Q: The target is a GatB/YqeY domain-containing protein from the Parcubacteria group: MSLKQKIQEDLNSALKARENLKRVVLSSLLSAIHNKEIEKRTIQKLQEAAELTDEEIIKVIQTEIKKRKQAIELYEKGNRPELAKKEKEEMDILLKYILI

The starting binder is a nanobody: QVQLVETGGGSVQAGDSLTLSCAASERLDDDYLMGWYRQVPGKEREPVAALYVGSDVTNYADSVEGRFTISRDNAKNTMYLRMSSLKPEDTAVYYCAATRLGFRLSSVDYWGQGTQVTVSS

In silico complex, binder last:
């Protein structure tokens, strides 16, 4: 099972279980993956869908993690610990996919 | 250059516990992923357990989840793998690994030299 398929299955499970934060994070991740697939098709001039490899998906996930690390720093400097905590929870969901 | 040194390997019987240590020669920054791979002769190294240095997030291979626990002591620059309910199938050379990229064999920045774990039935 590819990494993209695993993320999609986990999104479907989060929807059924009404896990709102996980649903939002994984839905956003799948949108980011889709945008990169469109970009890949255009750059490589392919006529058909250009799905990302697992390694390319890991790079998308790393970018999403970096964005959240930067947001955590800003919220902590701005004395918004509740927002920093939410960003940490989102980052932890993403981390699971690059650890194993 | 970071050096990783594993200790704690040995021979035990099925059902026993064993703890591996991985000492890093210097502090790894918060962006690192660290963890353990293992290798049975003739096969590729496979991931066992990993953690993110910047938080408490961990993950495990399905074959060891519930039996193994990965942890870290930041003050000592040391990572641990507590292995319980060991099975003969856990027999392998265990390697400590560190990477800034996903915890994938192709992206490991630093490897330890490995420590043998042998589990007899």
């Amino acid at each position: 099972m590819s990494l993209k398929q695993k993320i999609q299955e986990d999104l479907n499970s989060a929807l059924k279980a009404r896990e709102n934060l996980k649903r939002v994070v994984l839905s956003s991740l799948l949108s980011a993956i889709h945008n990169k697939e469109i970009e890949k098709r255009t750059i490589q001039k392919l006529q058909e869908a250009a799905e990302l490899t697992d390694e390319e998906i890991i790079k998308v996930i790393q970018t999403e993690i970096k964005k959240r690390k930067q947001a955590i720093e800003l919220y902590e400097k701005g004395n918004r610990p509740e927002l920093a905590k939410k960003e940490k929870e989102e980052m932890d969901i993403l981390l699971k996919y690059i650890l194993i | 250059q970071v050096q990783l040194v594993e200790t704690g390997g040995g021979s035990v019987q099925a059902g026993d516990s064993l703890t591996l240590s991985c000492a890093a020669s210097e502090r790894l920054d918060d962006d690192y992923l660290m963890g353990w791979y293992r290798q049975v002769p003739g096969k590729e190294r496979e991931p066992v357990a990993a953690l993110y240095v910047g938080s408490d997030v961990t993950n495990y291979a399905d074959s060891v989840e519930g039996r193994f626990t990965i942890s870290r002591d930041n003050a000592k620059n040391t990572m641990y793998l507590r292995m319980s309910s060991l099975k003969p199938e856990d027999t392998a050379v265990y390697y400590c690994a560190a990477t800034r990229l996903g915890f994938r064999l192709s992206s490991v920045d630093y490897w330890g030299q490995g420590t043998q774990v042998t589990v007899s039935s």

Where do they meet?

A: The site is mostly helical, comprising target I58, Q62, K69, M91, D92 and L95 through L99, plus I100 in a loop. Numbering is sequential along each chain, without an antibody scheme, and every mutation is in the binder. Structures and outcomes alike are computed rather than measured, with each mutation's effect inferred from the modelled interface.

Q: What does L101P in CDR3 do?

A: It is predicted to be tolerated, ranking about level with the start, which remains the incumbent. Leucine only grazes target Q62, whereas proline packs against target I58 and Q62 and hydrogen-bonds to Q62 through its backbone. Binder D31 loses its salt bridge to target K69, perhaps offsetting that gain.

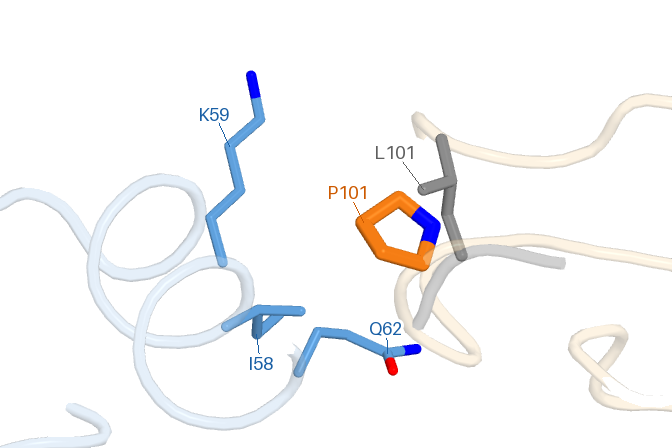
L101P near target I58, K59 and Q62, with the old side chain gray, the new one orange and the target blue. Throughout, dashed lines are the polar contacts of just the one model drawn; the description keeps to bonds found in a majority of the models.

Q: And N59W in CDR2?

A: This candidate ranks worse. Asparagine hydrogen-bonds to the backbone of target K96 and rests on L99. Tryptophan lies against target L99 and I100 without that bond, and binder A50 loses both residues, suggesting the ring crowds its neighbor out.

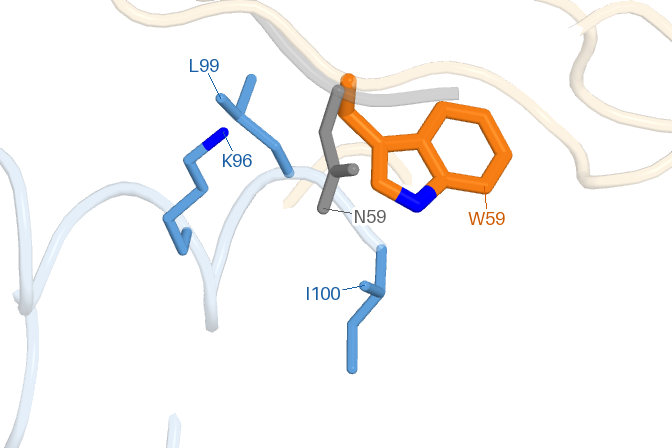
N59W beside target K96, L99 and I100.

Q: What about L101A?

A: It is predicted to bind more tightly and becomes the incumbent. Alanine, like leucine, just brushes target Q62, but binder R104 gains a hydrogen bond to the backbone of target I98. Shedding bulk may let CDR3 settle better.

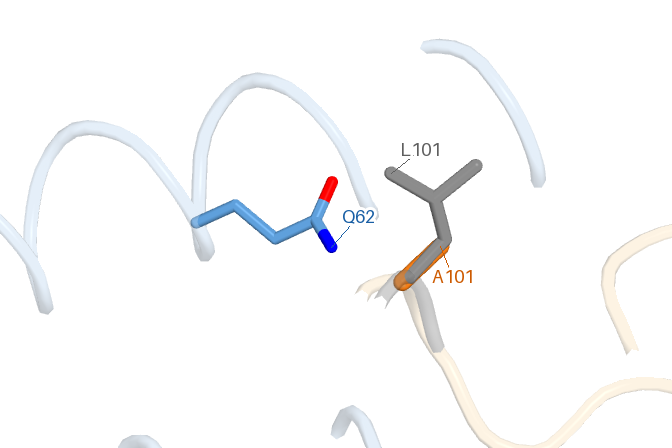
L101A beside target Q62.

Q: How does S55T+T99S+G102Y fare?

A: It ranks better, and all three mutations carry forward. In CDR2, T55 packs and hydrogen-bonds with target D92, which serine scarcely reaches. In CDR3, Y102 covers the hydrophobic target residues I58 and I98, which glycine only skims. Binder position 99 has no stable contact either way.

Binder A101 also gains a backbone hydrogen bond to target Q62, and R104 one to the backbone of target I100, while A50 loses I100. No single mutation can take the credit.

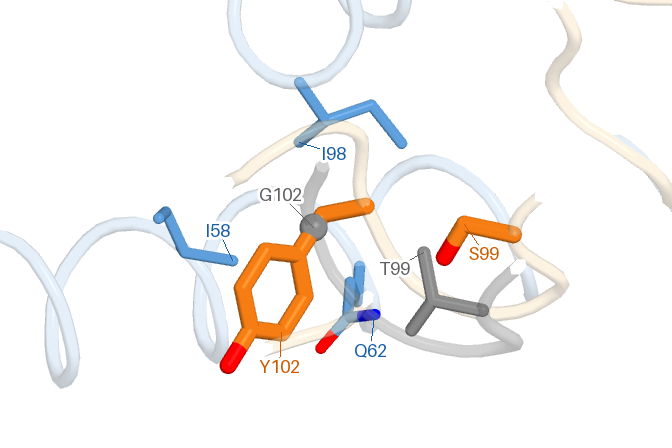
G102Y and T99S, shown with target I58, Q62 and I98.

Q: What happens with D31I+L51K+F103Y?

A: It ranks far worse, with no reliable pose. In the incumbent, D31 in CDR1 pairs with target K69, L51 grazes target L99, and F103 packs on L99 while sharing a backbone hydrogen bond with target I98. Isoleucine removes the charge pairing, but the three effects cannot be separated.

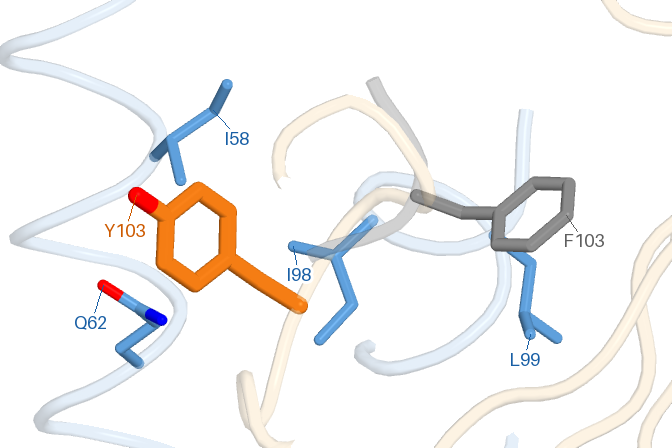
F103Y overlaid on the earlier pose, with target I58, Q62, I98 and L99.

Q: And Y102W?

A: The prediction is weaker binding. Both rings cover target I58 and I98, but binder R104 loses its packing on I58 and its hydrogen bond to the backbone of target Y97. The larger ring probably displaces the arginine.

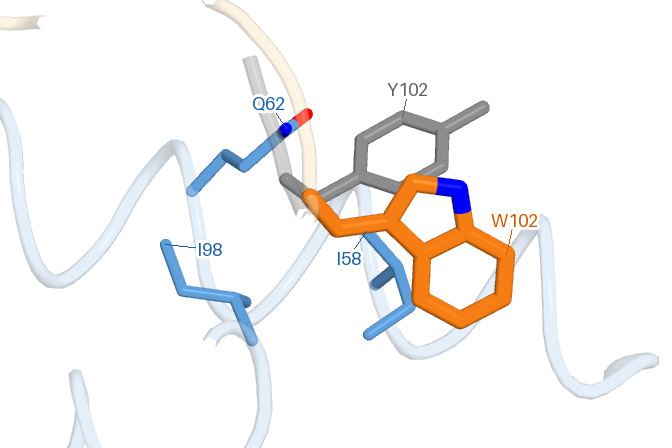
Y102W beside target I58, Q62 and I98.

Q: What does R100G in CDR3 do?

A: It ranks about the same, so the incumbent stays. Neither arginine nor glycine holds a lasting target contact here, which fits the lack of change.

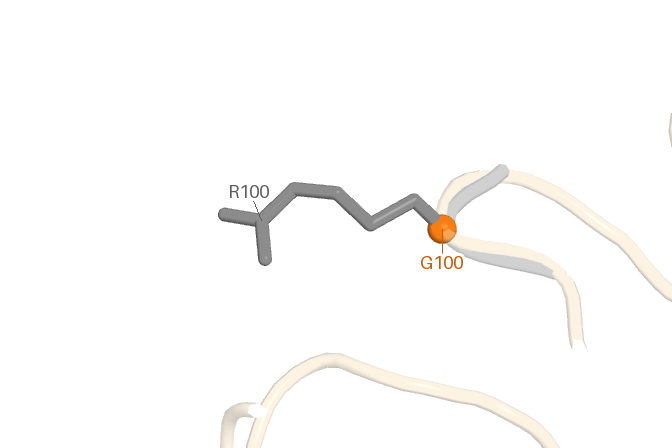
R100G, with no target residue close enough to draw.

Q: What about D31L?

A: It is predicted to be very damaging. Leucine is close to aspartate in size but cannot form the salt bridge with target K69, and no dependable pose emerges.

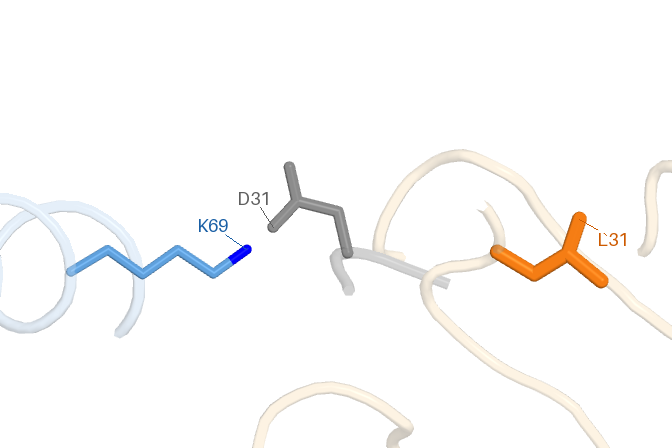
D31L overlaid on the earlier pose, beside target K69.

Q: And R104I?

A: This candidate ranks much worse. Arginine lies along target I58 and hydrogen-bonds to the backbone of target Y97 and I100. Isoleucine only packs against target I98. Backbone carbonyls near a helix end often lack partners, which may explain the preference for a long hydrogen-bond donor.

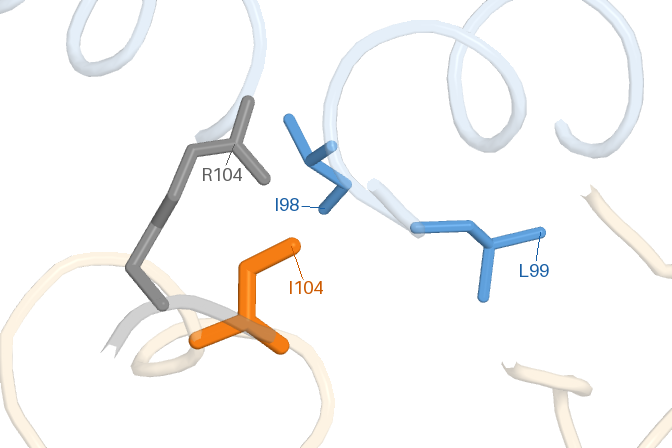
R104I with target I98 and L99, the old binder overlaid on the new pose.

Q: How does L33I+Y102W+R104H fare?

A: Much weaker binding is predicted, and the pose moves. Binder positions 33, in CDR1, and 102 both lose target I98, while histidine keeps none of arginine's contacts. Binder D31 and T55 let go of target K69 and D92, although A50 and V57 find new packing. Y102W ranks worse alone, but the other mutations' shares are unknown.

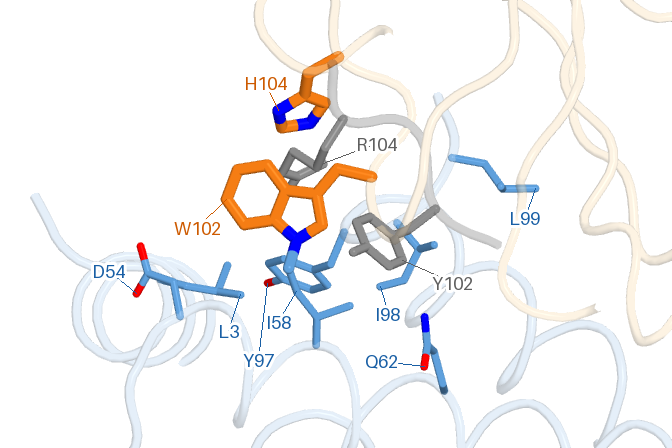
Y102W and R104H near target I58, Q62, Y97, I98 and L99.

Q: What about D31V?

A: It ranks far worse. Valine, like leucine, offers target K69 no opposite charge and yields no trustworthy pose. The L101P candidate tolerates losing that salt bridge, however, so aspartate may contribute something beyond it.

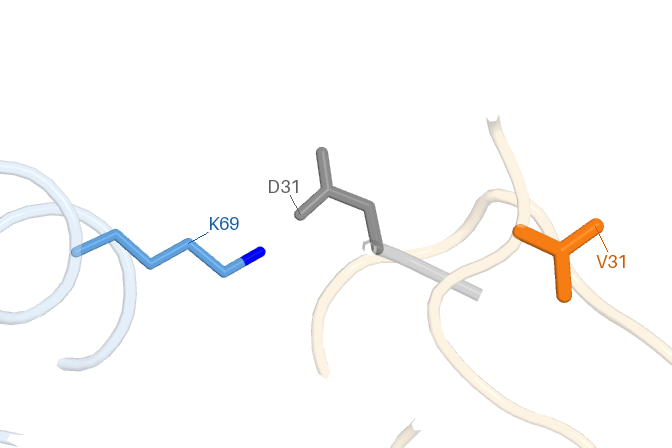
D31V overlaid on the earlier pose, beside target K69.

Q: And L33F+L51E+N59V?

A: The combination is predicted to be severely damaging. In a shifted pose, F33 trades target L99 for L95, and E51 has no stable contact. V59 packs on target L95, K96 and L99 but lacks asparagine's hydrogen bond, and binder T55 loses target D92. The cause cannot be assigned to one mutation.

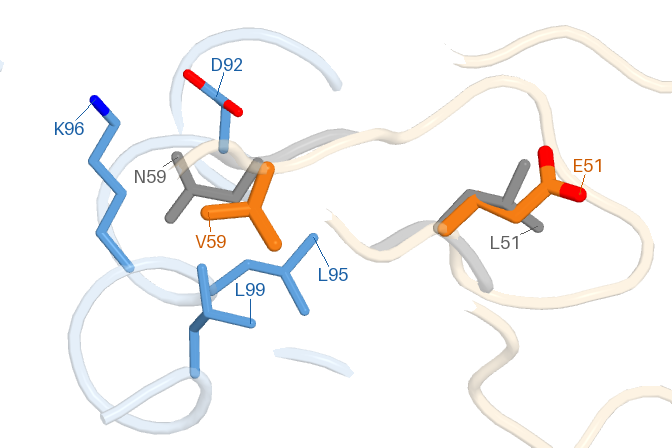
N59V and L51E with target D92, L95, K96 and L99, the old binder overlaid on the new pose.

Q: What happens with N59D+F103D+R104F?

A: It ranks far below the incumbent. The binder shifts, and all three positions lose their hydrogen bonds to the target backbone. D59 still touches target L99 and I100, D103 merely grazes target Q62, and F104 lands on target K59. Binder L33 and Y102 also lose target I98. Neither aspartate nor phenylalanine has a side-chain donor, which plausibly contributes.

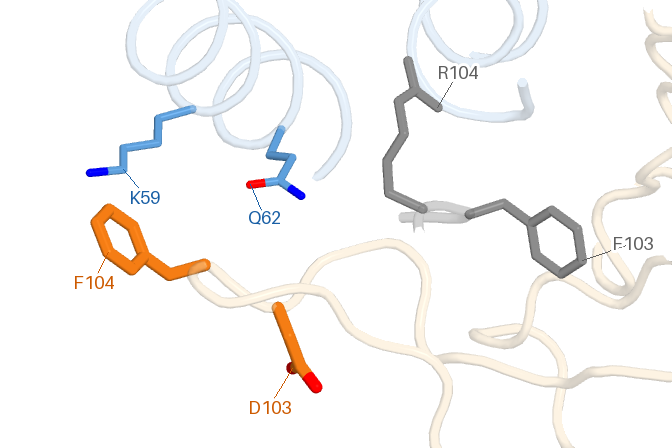
R104F and F103D with target K59 and Q62, the old binder overlaid on the new pose.

Q: What does V57S in CDR2 do?

A: It is predicted to bind much more weakly. Valine packs against target D92, L95 and K96, whereas serine only hydrogen-bonds to D92. Binder T55 swaps D92 for target M91, and N59 moves its hydrogen bond from target K96 to I100. Valine's nonpolar bulk seems to keep CDR2 seated.

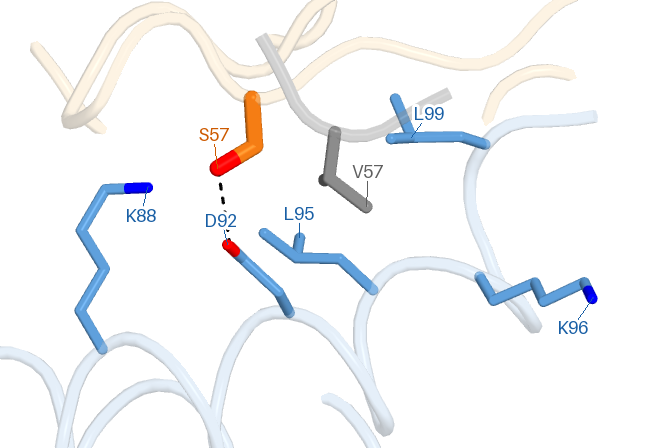
V57S near target D92, L95, K96 and L99.

Q: And N59Y?

A: This ranks much worse, and its placement is uncertain. Asparagine bonds to the backbone of target K96 while nestling against K96, L99 and I100. Together with tryptophan, this suggests too little room for a large ring.

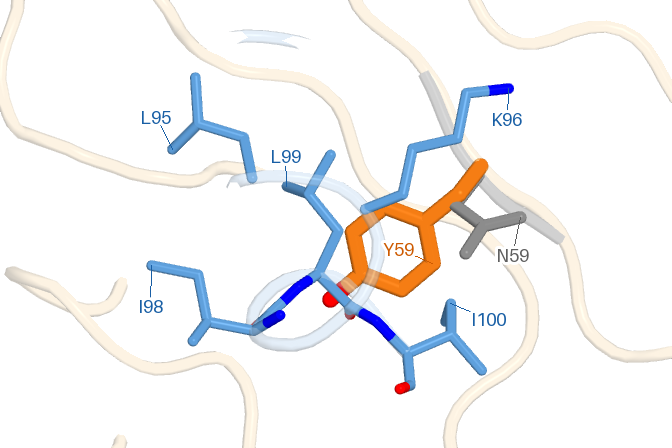
N59Y overlaid on the earlier pose, with target K96, L99 and I100.

Q: What about D56G in CDR2?

A: It is predicted to be advantageous and becomes the incumbent. Neither residue steadily touches the target, so contacts do not explain the gain. Glycine might ease the turn between binder T55 and V57.

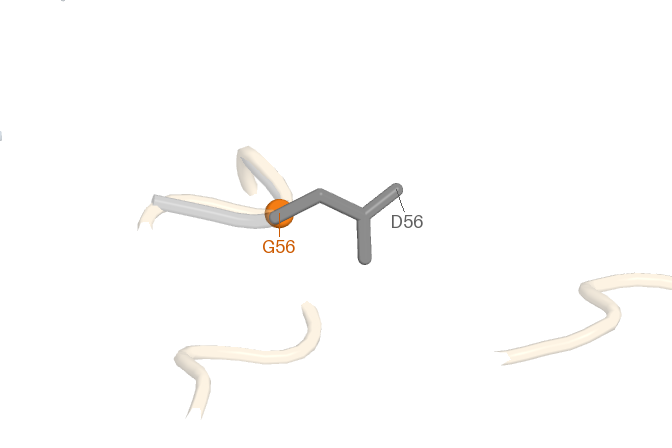
D56G, with no target residue close enough to draw.

Q: How does A50L+Y52W+A101Y fare?

A: It ranks far worse and has no reliable pose. In the incumbent's CDR2, A50 rests on target L99 and Y52 on target K69 and L95, while A101 bonds through its backbone to target Q62. All three grow, so crowding is plausible, though it cannot be localized.

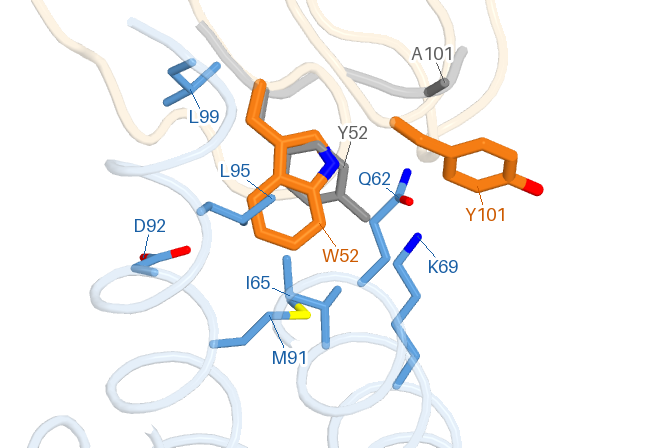
Y52W and A101Y overlaid on the earlier pose, with target Q62, K69, L95 and L99.

Q: And D31Y+L33P+R104K?

A: Far weaker binding is predicted. Y31 replaces the salt bridge with packing on target K69 and M91, and P33 gives up target I98 and nearly leaves L99. K104 touches target I58 but, despite its charge, makes neither of arginine's backbone hydrogen bonds. Binder T55 also loses target D92. Any of the three could be responsible.

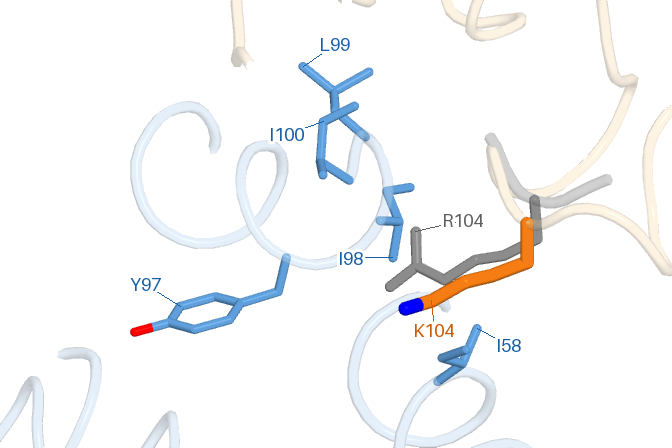
R104K near target I58, Y97, I98 and I100.

Q: Which design comes out best?

A: The one carrying S55T+D56G+T99S+L101A+G102Y, which ranks far better than the start and has a confidently predicted interface: QVQLVETGGGSVQAGDSLTLSCAASERLDDDYLMGWYRQVPGKEREPVAALYVGTGVTNYADSVEGRFTISRDNAKNTMYLRMSSLKPEDTAVYYCAASRAYFRLSSVDYWGQGTQVTVSS

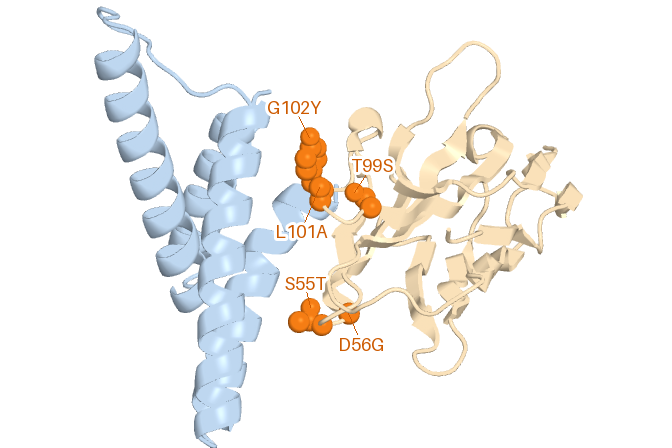
The final complex, with the target pale blue, the binder pale orange and the changed side chains as orange spheres.

Q: What does this target want from a binder?

A: The predictions favor closely fitted packing over target I58, L95, I98 and L99, supplied by binder L33, A50, Y52, V57, Y102 and F103. Single mutations support valine over serine at 57 and tyrosine over tryptophan at 102.

They also favor specific polar partners: aspartate at binder position 31 for target K69, asparagine at 59 for the backbone of target K96, and arginine at 104 for the backbone of target Y97 and I100. Binder T55 bonds to target D92, though its benefit is never isolated. Small residues suit binder positions 56 and 101, while 100 tolerates losing its side chain.

The changes to avoid, by these predictions, are large rings at binder position 59, shrinking 57 to serine, and trading the charged side chains at 31 or 104 for hydrophobic ones.